The target was the HTH LytTR-type domain of the sensory transduction protein LytT from Bacillus anthracis.

Target sequence: LALPIEESIVLVNIEDIVYVGLVDGKVTVKTVRETYVTHDTLVILEKKLPQASFMRVHRSFIANINHITEIQPWFNSTYNLIMKEGSKVPVSRTYAKELKKLLRI

Starting nanobody (VHH), numbered sequentially along the chain: ELQLVESGGGLVQAGGSLTVSCAASGDSISGYVLGWSRQAPGKERELVAEISTDGSTYYADTVKGRFTISRDNAKNTLYLQMNSLKPEDTAMYYCAAQPASDDDGPIHWGQGTQVTVSG

In silico complex, binder last:
């Protein structure tokens, strides 16, 4: 995955990406090793990422399905995804039904 | 911006009762789903009770039948009546609010109030 970061383009292994999200108003790509802030939008990254492995789970977050280790119920019929490297990714009510279908729960 | 402040925590004997309150400011609670969570030392925060805008409630199995959540939109306040308290109910209790009209809206949390149940 080619990410525009400041004046550079950084090449990131897609299988290492844990999530993509809006963190402190910035589009953030979290990998198993590092965190990148990119000028690409979530909409652009959603199109660049393989749909078989990545799913929008919140207005502000796209999760790598292959990195999910646990799904915790949370306030007001939302969920938290626990990722392999320890991150928590929120699941909104808008996306919770689709996620449950995918994971057969 | 909605702000939440809990109060009413304290020390109570097992089998006793306590009411904790959550006062809201900066916005009306009438459009929010409200709830209580708790966190005991060394444990993860867990859901306790929720109340929707229409008054529908949810309770965790561990508190069902003993705790009652209520809301007073005119006073901009959320309550948790806790009866038949047990030592395992000892925790920091946090109130929560999320806009009902925005499925992706932020969850607002209070600072918490300590409830200690001595056996």
């Amino acid at each position: 995955l080619a990410l525009p970061i400041e004046e550079s383009i950084v090449l990131v292994n897609i299988e290492d990406i844990v999530y993509v999200g809006l963190v402190d108003g910035k589009v953030t790509v979290k990998t198993v090793r590092e965190t990148y802030v990119t000028h690409d939008t979530l909409v652009i990254l959603e199109k660049k990422l393989p749909q078989a492995s990545f799913m929008r789970v919140h207005r502000s977050f796209i999760a790598n399905i292959n990195h999910i280790t646990e799904i915790q119920p949370w306030f007001n019929s939302t969920y938290n995804l626990i990722m392999k490297e320890g991150s928590k990714v929120p699941v909104s009510r808008t996306y919770a039904k689709e996620l449950k279908k995918l994971l057969r729960i | 911006e909605l702000q939440l402040v809990e109060s009413g925590g304290g020390l109570v004997q097992a089998g006793g009762s306590l009411t904790v309150s959550c006062a809201a400011s900066g916005d009306s609670i009438s459009g929010y789903v409200l709830g209580w969570s708790r966190q005991a030392p060394g444990k993860e925060r867990e859901l306790v009770a929720e109340i929707s805008t229409d008054g529908s409630t949810y309770y965790a199995d561990t508190v069902k039948g003993r705790f009652t959540i209520s809301r007073d939109n005119a006073k901009n306040t959320l309550y948790l009546q806790m009866n038949s308290l047990k030592p395992e109910d000892t925790a920091m209790y946090y109130c929560a609010a999320q806009p009902a009209s925005d499925d992706d809206g932020p969850i607002h949390w209070g600072q918490g109030t300590q409830v200690t149940v001595s056996g």

All structures and effects on binding described here were computed predictions, and none was measured.

## Design 1: Ala96 to Trp, Asp104 to Trp

When Ala96 to Trp and Asp104 to Trp were made together in the binder's CDR3, predicted binding went down. In the starting design, which served as the first template, Ala96 lay against the target's Phe75. Asp104 rested on the target's Arg59 and Ser92, hydrogen bonding to Ser92 and to the Arg59 backbone.

The mutant could not be placed on the target with confidence, so its contacts were unknown. A bulky indole could have crowded either site, and at position 104 it also removed a hydrogen bond acceptor, but the two effects could not be separated. Neither mutation was kept.

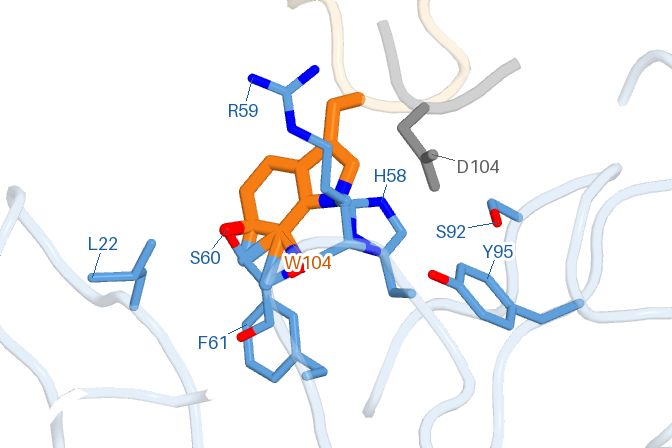
Asp104 to Trp, with the old side chain in gray, the new one in orange and target residues, including His58, Arg59, Ser92 and Tyr95, in blue. Only one of the repeated predictions is pictured each time, with dashes for its possible hydrogen bonds; the text counts only contacts that most of the models share.

## Design 2: Glu50 to Gln, Ile107 to Trp

As for Glu50 to Gln in CDR2 with Ile107 to Trp in CDR3, the binder ended up with weaker predicted binding. Both original residues touched the target's Phe75, and Glu50 also hydrogen bonded to the backbone of the target's Asn76.

No reliable model of the complex emerged. Gln may have been a poorer acceptor for that bond, or Trp too large to sit beside Phe75. The template stayed unchanged.

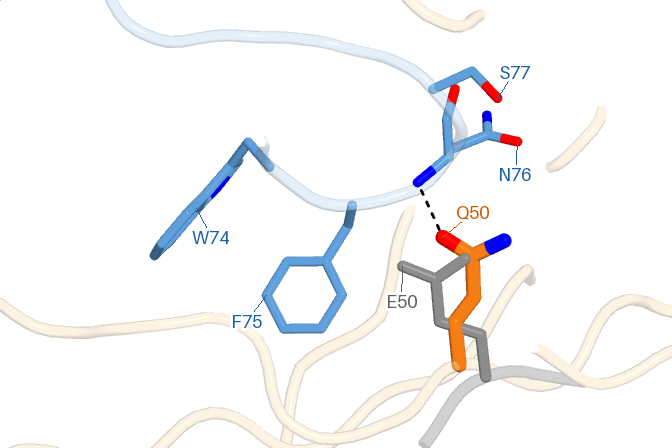
Glu50 to Gln, shown with target residues Trp74, Phe75, Asn76 and Ser77.

## Design 3: Asp104 to Glu

The Asp104 to Glu variant, set against the template, was predicted to be a far stronger binder. Glu kept the hydrogen bonds that Asp had made to the target's Ser92 and Arg59 backbone. It added packing against the target's His58, a salt bridge with Arg59 and a hydrogen bond from its own backbone to that arginine.

Other parts of CDR3 gained as well. The binder's Pro99 formed a backbone hydrogen bond to the target's Asn76, and the binder's Asp103 reached the target's Thr78 and hydrogen bonded to the Arg93 backbone. Framework Arg45 lost its contact with the target's Trp74. The extra methylene probably let the side chain reach its partners while the loop settled into a better position. This design became the template.

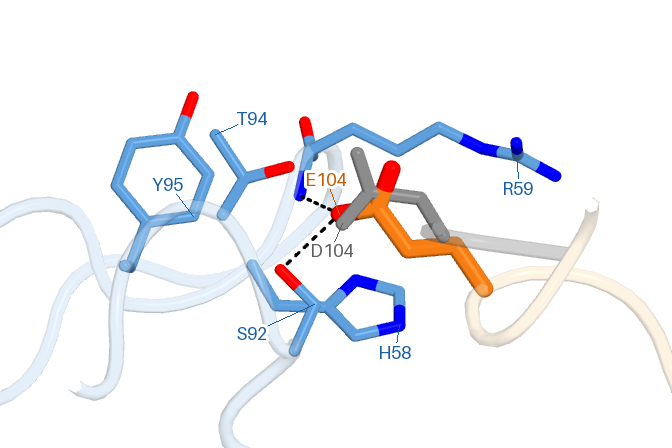
Asp104 to Glu, shown with target residues His58, Arg59, Ser92, Thr94 and Tyr95.

## Design 4: Gly35 to Trp, Ile107 to Phe

As a variant of the template, Gly35 to Trp with Ile107 to Phe was computed to be a far weaker binder. Gly35 in CDR1 had only grazed the target's Phe75, while Ile107 had packed against it.

The mutant's position on the target was too uncertain to show new contacts. Putting the largest side chain where there had been none may have filled space that Phe75 needed, although the rigid ring at position 107 could also have contributed. Both mutations were dropped.

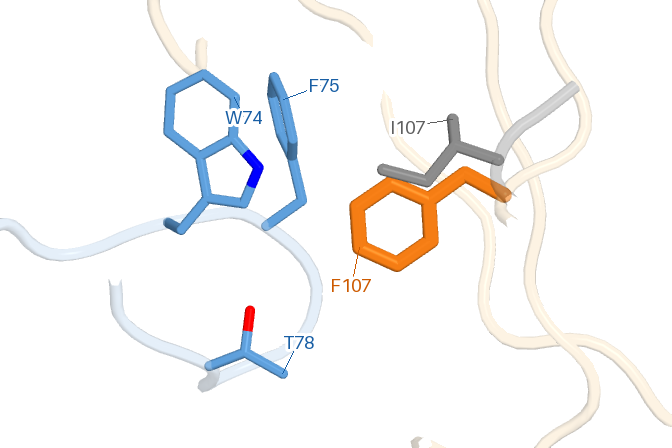
Ile107 to Phe, shown with target residues Trp74, Phe75 and Thr78.

## Design 5: Pro99 to Leu, Ser101 to Asp

Pro99 to Leu and Ser101 to Asp, both in CDR3, were expected to leave the binder holding the target slightly more tightly. Leu99 made the same backbone hydrogen bond to the target's Asn76 as Pro had, and Asp101, like Ser, only brushed the target's Arg93.

The contacts therefore did not explain the gain. Removing proline may have relaxed the loop, or a negative charge may have suited the nearby arginine. Both mutations were carried into the new template.

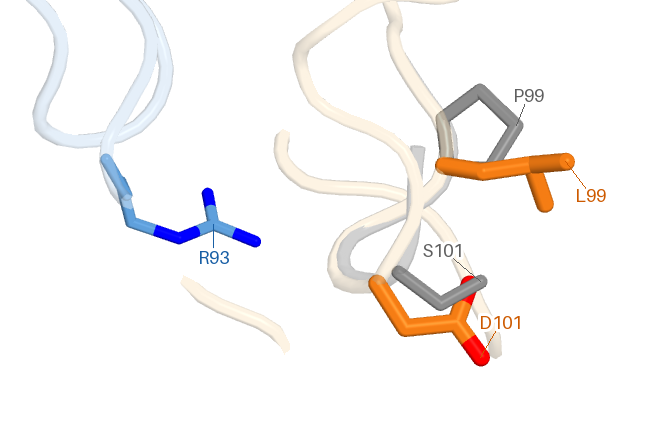
Pro99 to Leu and Ser101 to Asp, shown with the target's Arg93.

## Design 6: Gly105 to Glu

When Gly105 to Glu was made in CDR3, predicted binding stayed about where it was. Gly105 had been in marginal contact with the target's Arg59, and Glu formed a salt bridge with it. Meanwhile, the binder's Asp102 lost its own bridge to that arginine, and the binder's Ile107 picked up a contact with the target's Trp74.

One carboxylate seemed to have taken another's place, suggesting that Arg59 already had enough acidic partners. The template kept Gly105.

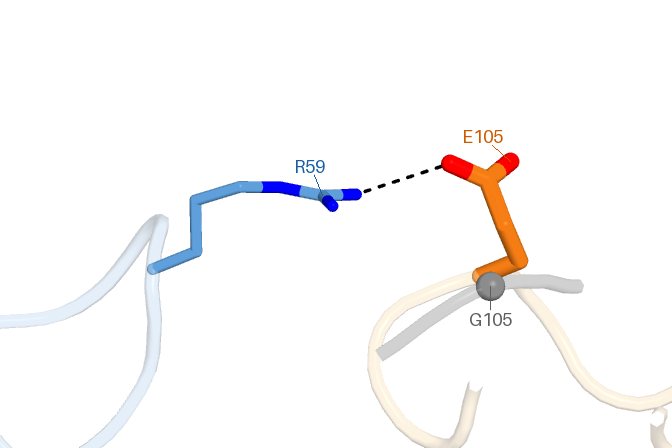
Gly105 to Glu, shown with the target's Arg59.

## Design 7: Val33 to Ile, Ala96 to Leu

As for Val33 to Ile in CDR1 with Ala96 to Leu in CDR3, the binder ended up binding slightly better in the prediction. Position 33 lay against the target's Phe75 and Asn76 both before and after, and position 96 stayed against Phe75.

With the partners unchanged, the somewhat larger aliphatic side chains plausibly fitted more snugly around the nonpolar ring. Neither mutation was tried alone, so the small gain belonged to the pair. This design became the template.

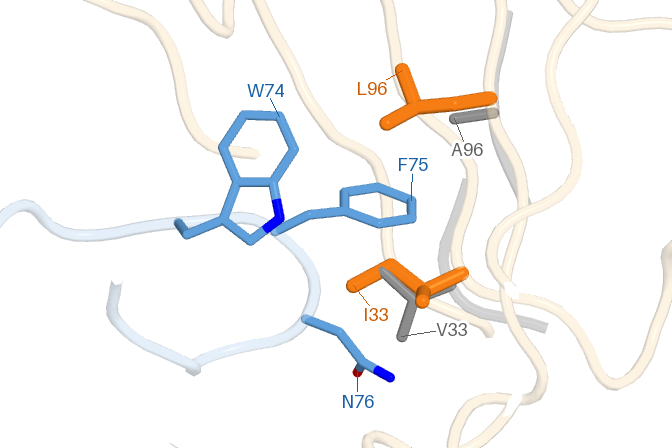
Val33 to Ile and Ala96 to Leu, shown with target residues Trp74, Phe75 and Asn76.

## Design 8: Asp103 to Ser

The Asp103 to Ser variant, set against the template, was modelled as a far weaker binder. Asp103 in CDR3 had packed against the target's Thr78, Ser92 and Arg93, holding Arg93 through both a salt bridge and a hydrogen bond to its backbone. Ser kept only that hydrogen bond and the packing with Arg93.

The losses spread along the binder's loop. Leu99 lost its backbone hydrogen bond to the target's Asn76, while the Asp102 salt bridge and Glu104 backbone hydrogen bond to the target's Arg59 also disappeared. Asp103 thus appeared to help position much of CDR3, and it was retained.

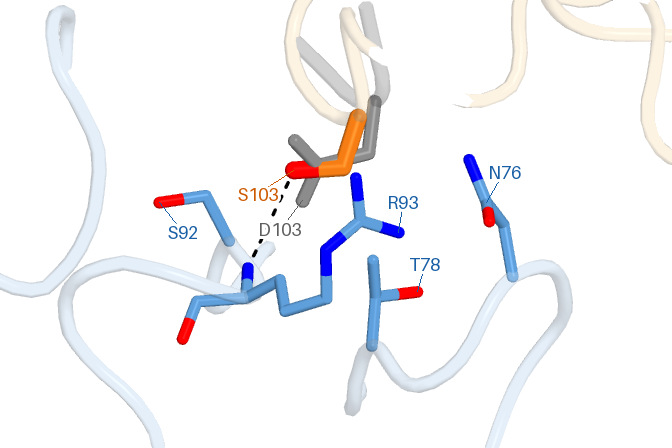
Asp103 to Ser, shown with target residues Asn76, Thr78, Ser92 and Arg93.

## Design 9: Ile33 to Gln, Glu104 to Gln

As a variant of the template, Ile33 to Gln with Glu104 to Gln was predicted to bind about equally well. Gln33 touched the target's Phe75 and Asn76 as Ile had. Gln104 lost the salt bridge to the target's Arg59 and the hydrogen bond to Ser92, but kept its packing against His58, Arg59 and Ser92 and its hydrogen bonds with Arg59.

This suggested that length and a polar tip mattered more than charge at position 104, although opposing effects of the two mutations could have cancelled. Neither was adopted.

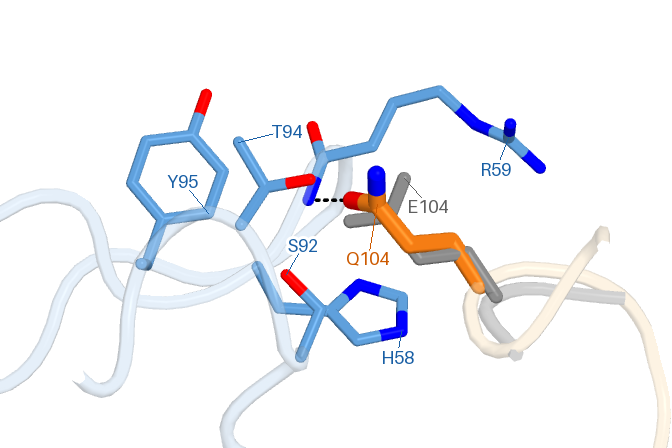
Glu104 to Gln, shown with target residues His58, Arg59, Ser92, Thr94 and Tyr95.

## Design 10: Ala100 to Tyr, Glu104 to Trp

Ala100 to Tyr and Glu104 to Trp, both in CDR3, were expected to leave the binder holding the target far less tightly. Ala100 had made a backbone hydrogen bond to the target's Arg93, and Glu104 had supplied the polar network around the target's Arg59 and Ser92.

The modelling gave no dependable arrangement for the mutant. As in design 1, Trp may have been too bulky and too poor a hydrogen bonding partner for position 104, but each time a second mutation could have shared the blame. The template was kept.

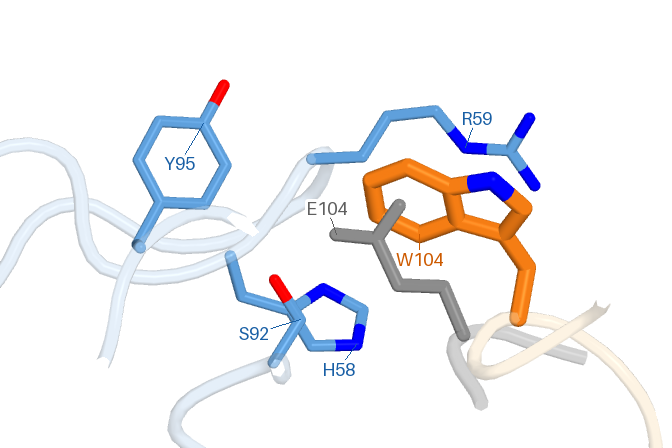
Glu104 to Trp, shown with target residues His58, Arg59, Ser92 and Tyr95.

## Design 11: Asp103 to Glu

When Asp103 to Glu was made, predicted binding fell sharply. Glu reproduced the contacts of Asp with the target's Thr78, Ser92 and Arg93, including the salt bridge. The only loss was the backbone hydrogen bond from the binder's Leu99 to the target's Asn76.

The contacts hardly accounted for so large a drop. Possibly the longer side chain kept its partners only by displacing the loop. The same substitution that had helped at position 104 was costly one residue away, and Asp103 stayed.

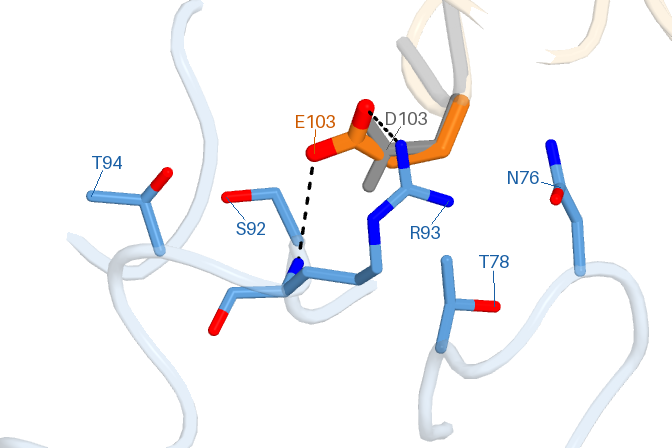
Asp103 to Glu, shown with target residues Asn76, Thr78, Ser92, Arg93 and Thr94.

## Design 12: Glu104 to Leu

As for Glu104 to Leu, the binder ended up with far worse computed binding. Leu still lay against the target's His58, Arg59 and Ser92, and its backbone still bonded to Arg59, but the side chain's hydrogen bonds and salt bridge were gone. The binder's Asp102 and Asp103 also lost their salt bridges to the target's Arg59 and Arg93, respectively, and Leu99 lost its bond to the target's Asn76.

Because uncharged Gln had been tolerated in design 9, the likelier cause was the loss of side-chain hydrogen bonding, which packing could not replace. Glu104 was retained.

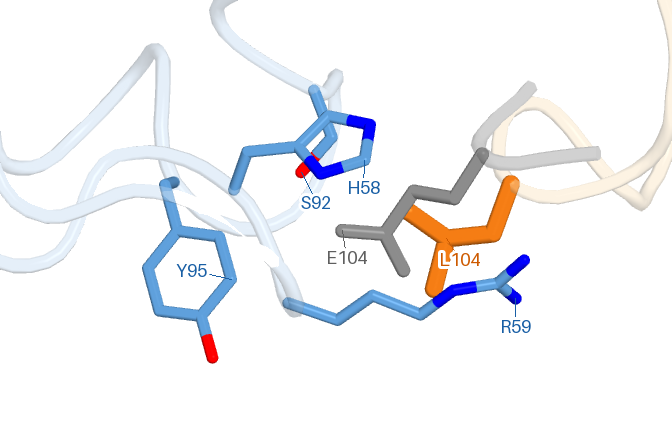
Glu104 to Leu, shown with target residues His58, Arg59, Ser92 and Tyr95.

## Design 13: Gly35 to Ala

The Gly35 to Ala variant, set against the template, was predicted to be a weaker binder. Both residues made only glancing contact with the target's Phe75, so the contacts offered no explanation.

Even a methyl group may have crowded the binder residues surrounding that ring, or the backbone may have needed glycine's flexibility. Either reading would also fit design 4, which had Trp here. The template kept Gly35.

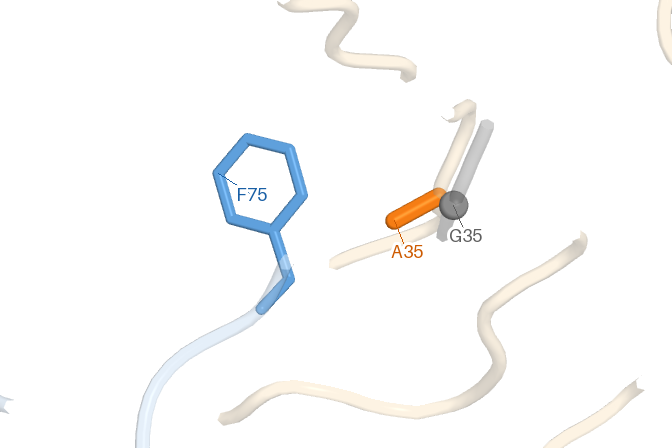
Gly35 to Ala, shown with the target's Phe75.

## Design 14: Leu34 to Phe, Leu99 to Tyr

As a variant of the template, Leu34 to Phe in CDR1 with Leu99 to Tyr in CDR3 was computed to be a roughly equivalent binder. Position 34 remained at the fringe of the target's Phe75, and Tyr99 preserved the backbone hydrogen bond to the target's Asn76.

Pro, Leu and Tyr had all supported that bond, which probably explained the tolerance at position 99. The binder's Glu104 lost its salt bridge with the target's Arg59, again suggesting that this bridge was dispensable. Neither mutation was carried forward.

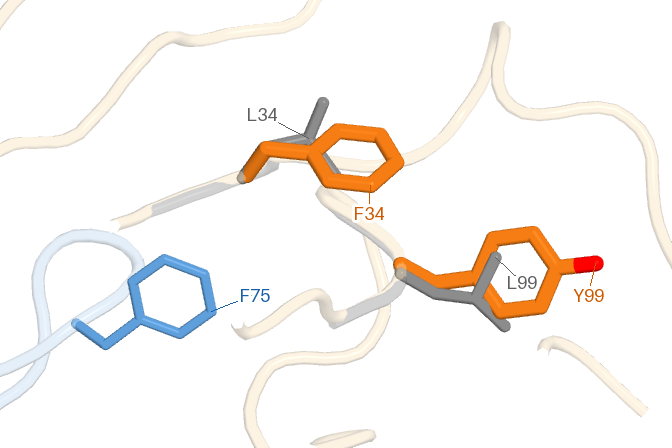
Leu99 to Tyr and Leu34 to Phe, shown with the target's Phe75.

## The final design and the target's preferences

Design 7 was the best overall, carrying Val33 to Ile, Ala96 to Leu, Pro99 to Leu, Ser101 to Asp and Asp104 to Glu. It was predicted to bind far better than the starting nanobody, and its interface was modelled with moderate confidence.

Final sequence: ELQLVESGGGLVQAGGSLTVSCAASGDSISGYILGWSRQAPGKERELVAEISTDGSTYYADTVKGRFTISRDNAKNTLYLQMNSLKPEDTAMYYCLAQLADDDEGPIHWGQGTQVTVSG

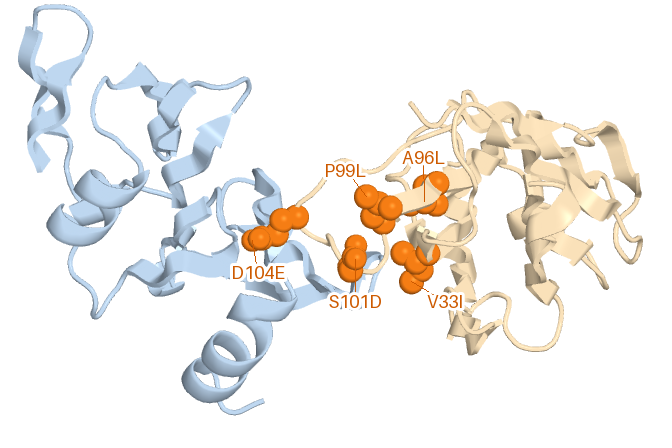
The final complex, with the target in pale blue, the binder in pale orange and the side chains that differ from the start as orange spheres.

The predictions favored a close, largely aliphatic fit around the target's Phe75, which was surrounded by the binder's Ile33, Leu47, Glu50, Leu96, Gln98 and Ile107. Leu47 and Trp109 of the framework covered the target's Trp74, while Glu50, Gln98 and the Leu99 backbone hydrogen bonded to the target's Asn76. Framework Glu44, never varied, formed a salt bridge with the target's Lys88. Modest enlargement of binder positions 33 and 96 together helped slightly, and Gly was preferred at 35.

At the polar patch formed by the target's Arg59, Ser92 and Arg93, the predictions favored an acidic CDR3 with side chains of particular lengths. The binder's Asp102 paired with Arg59, and position 103 called for the short carboxylate of Asp against Arg93. Position 104 called for a longer hydrogen bonding side chain, Glu or possibly Gln.

The predictions argued against Ser or Glu at binder position 103, Leu at 104 and even Ala at 35, and an extra acid at 105 brought no benefit. Every design that introduced Trp at 35, 96, 104 or 107 also fared worse, though always as a double mutant.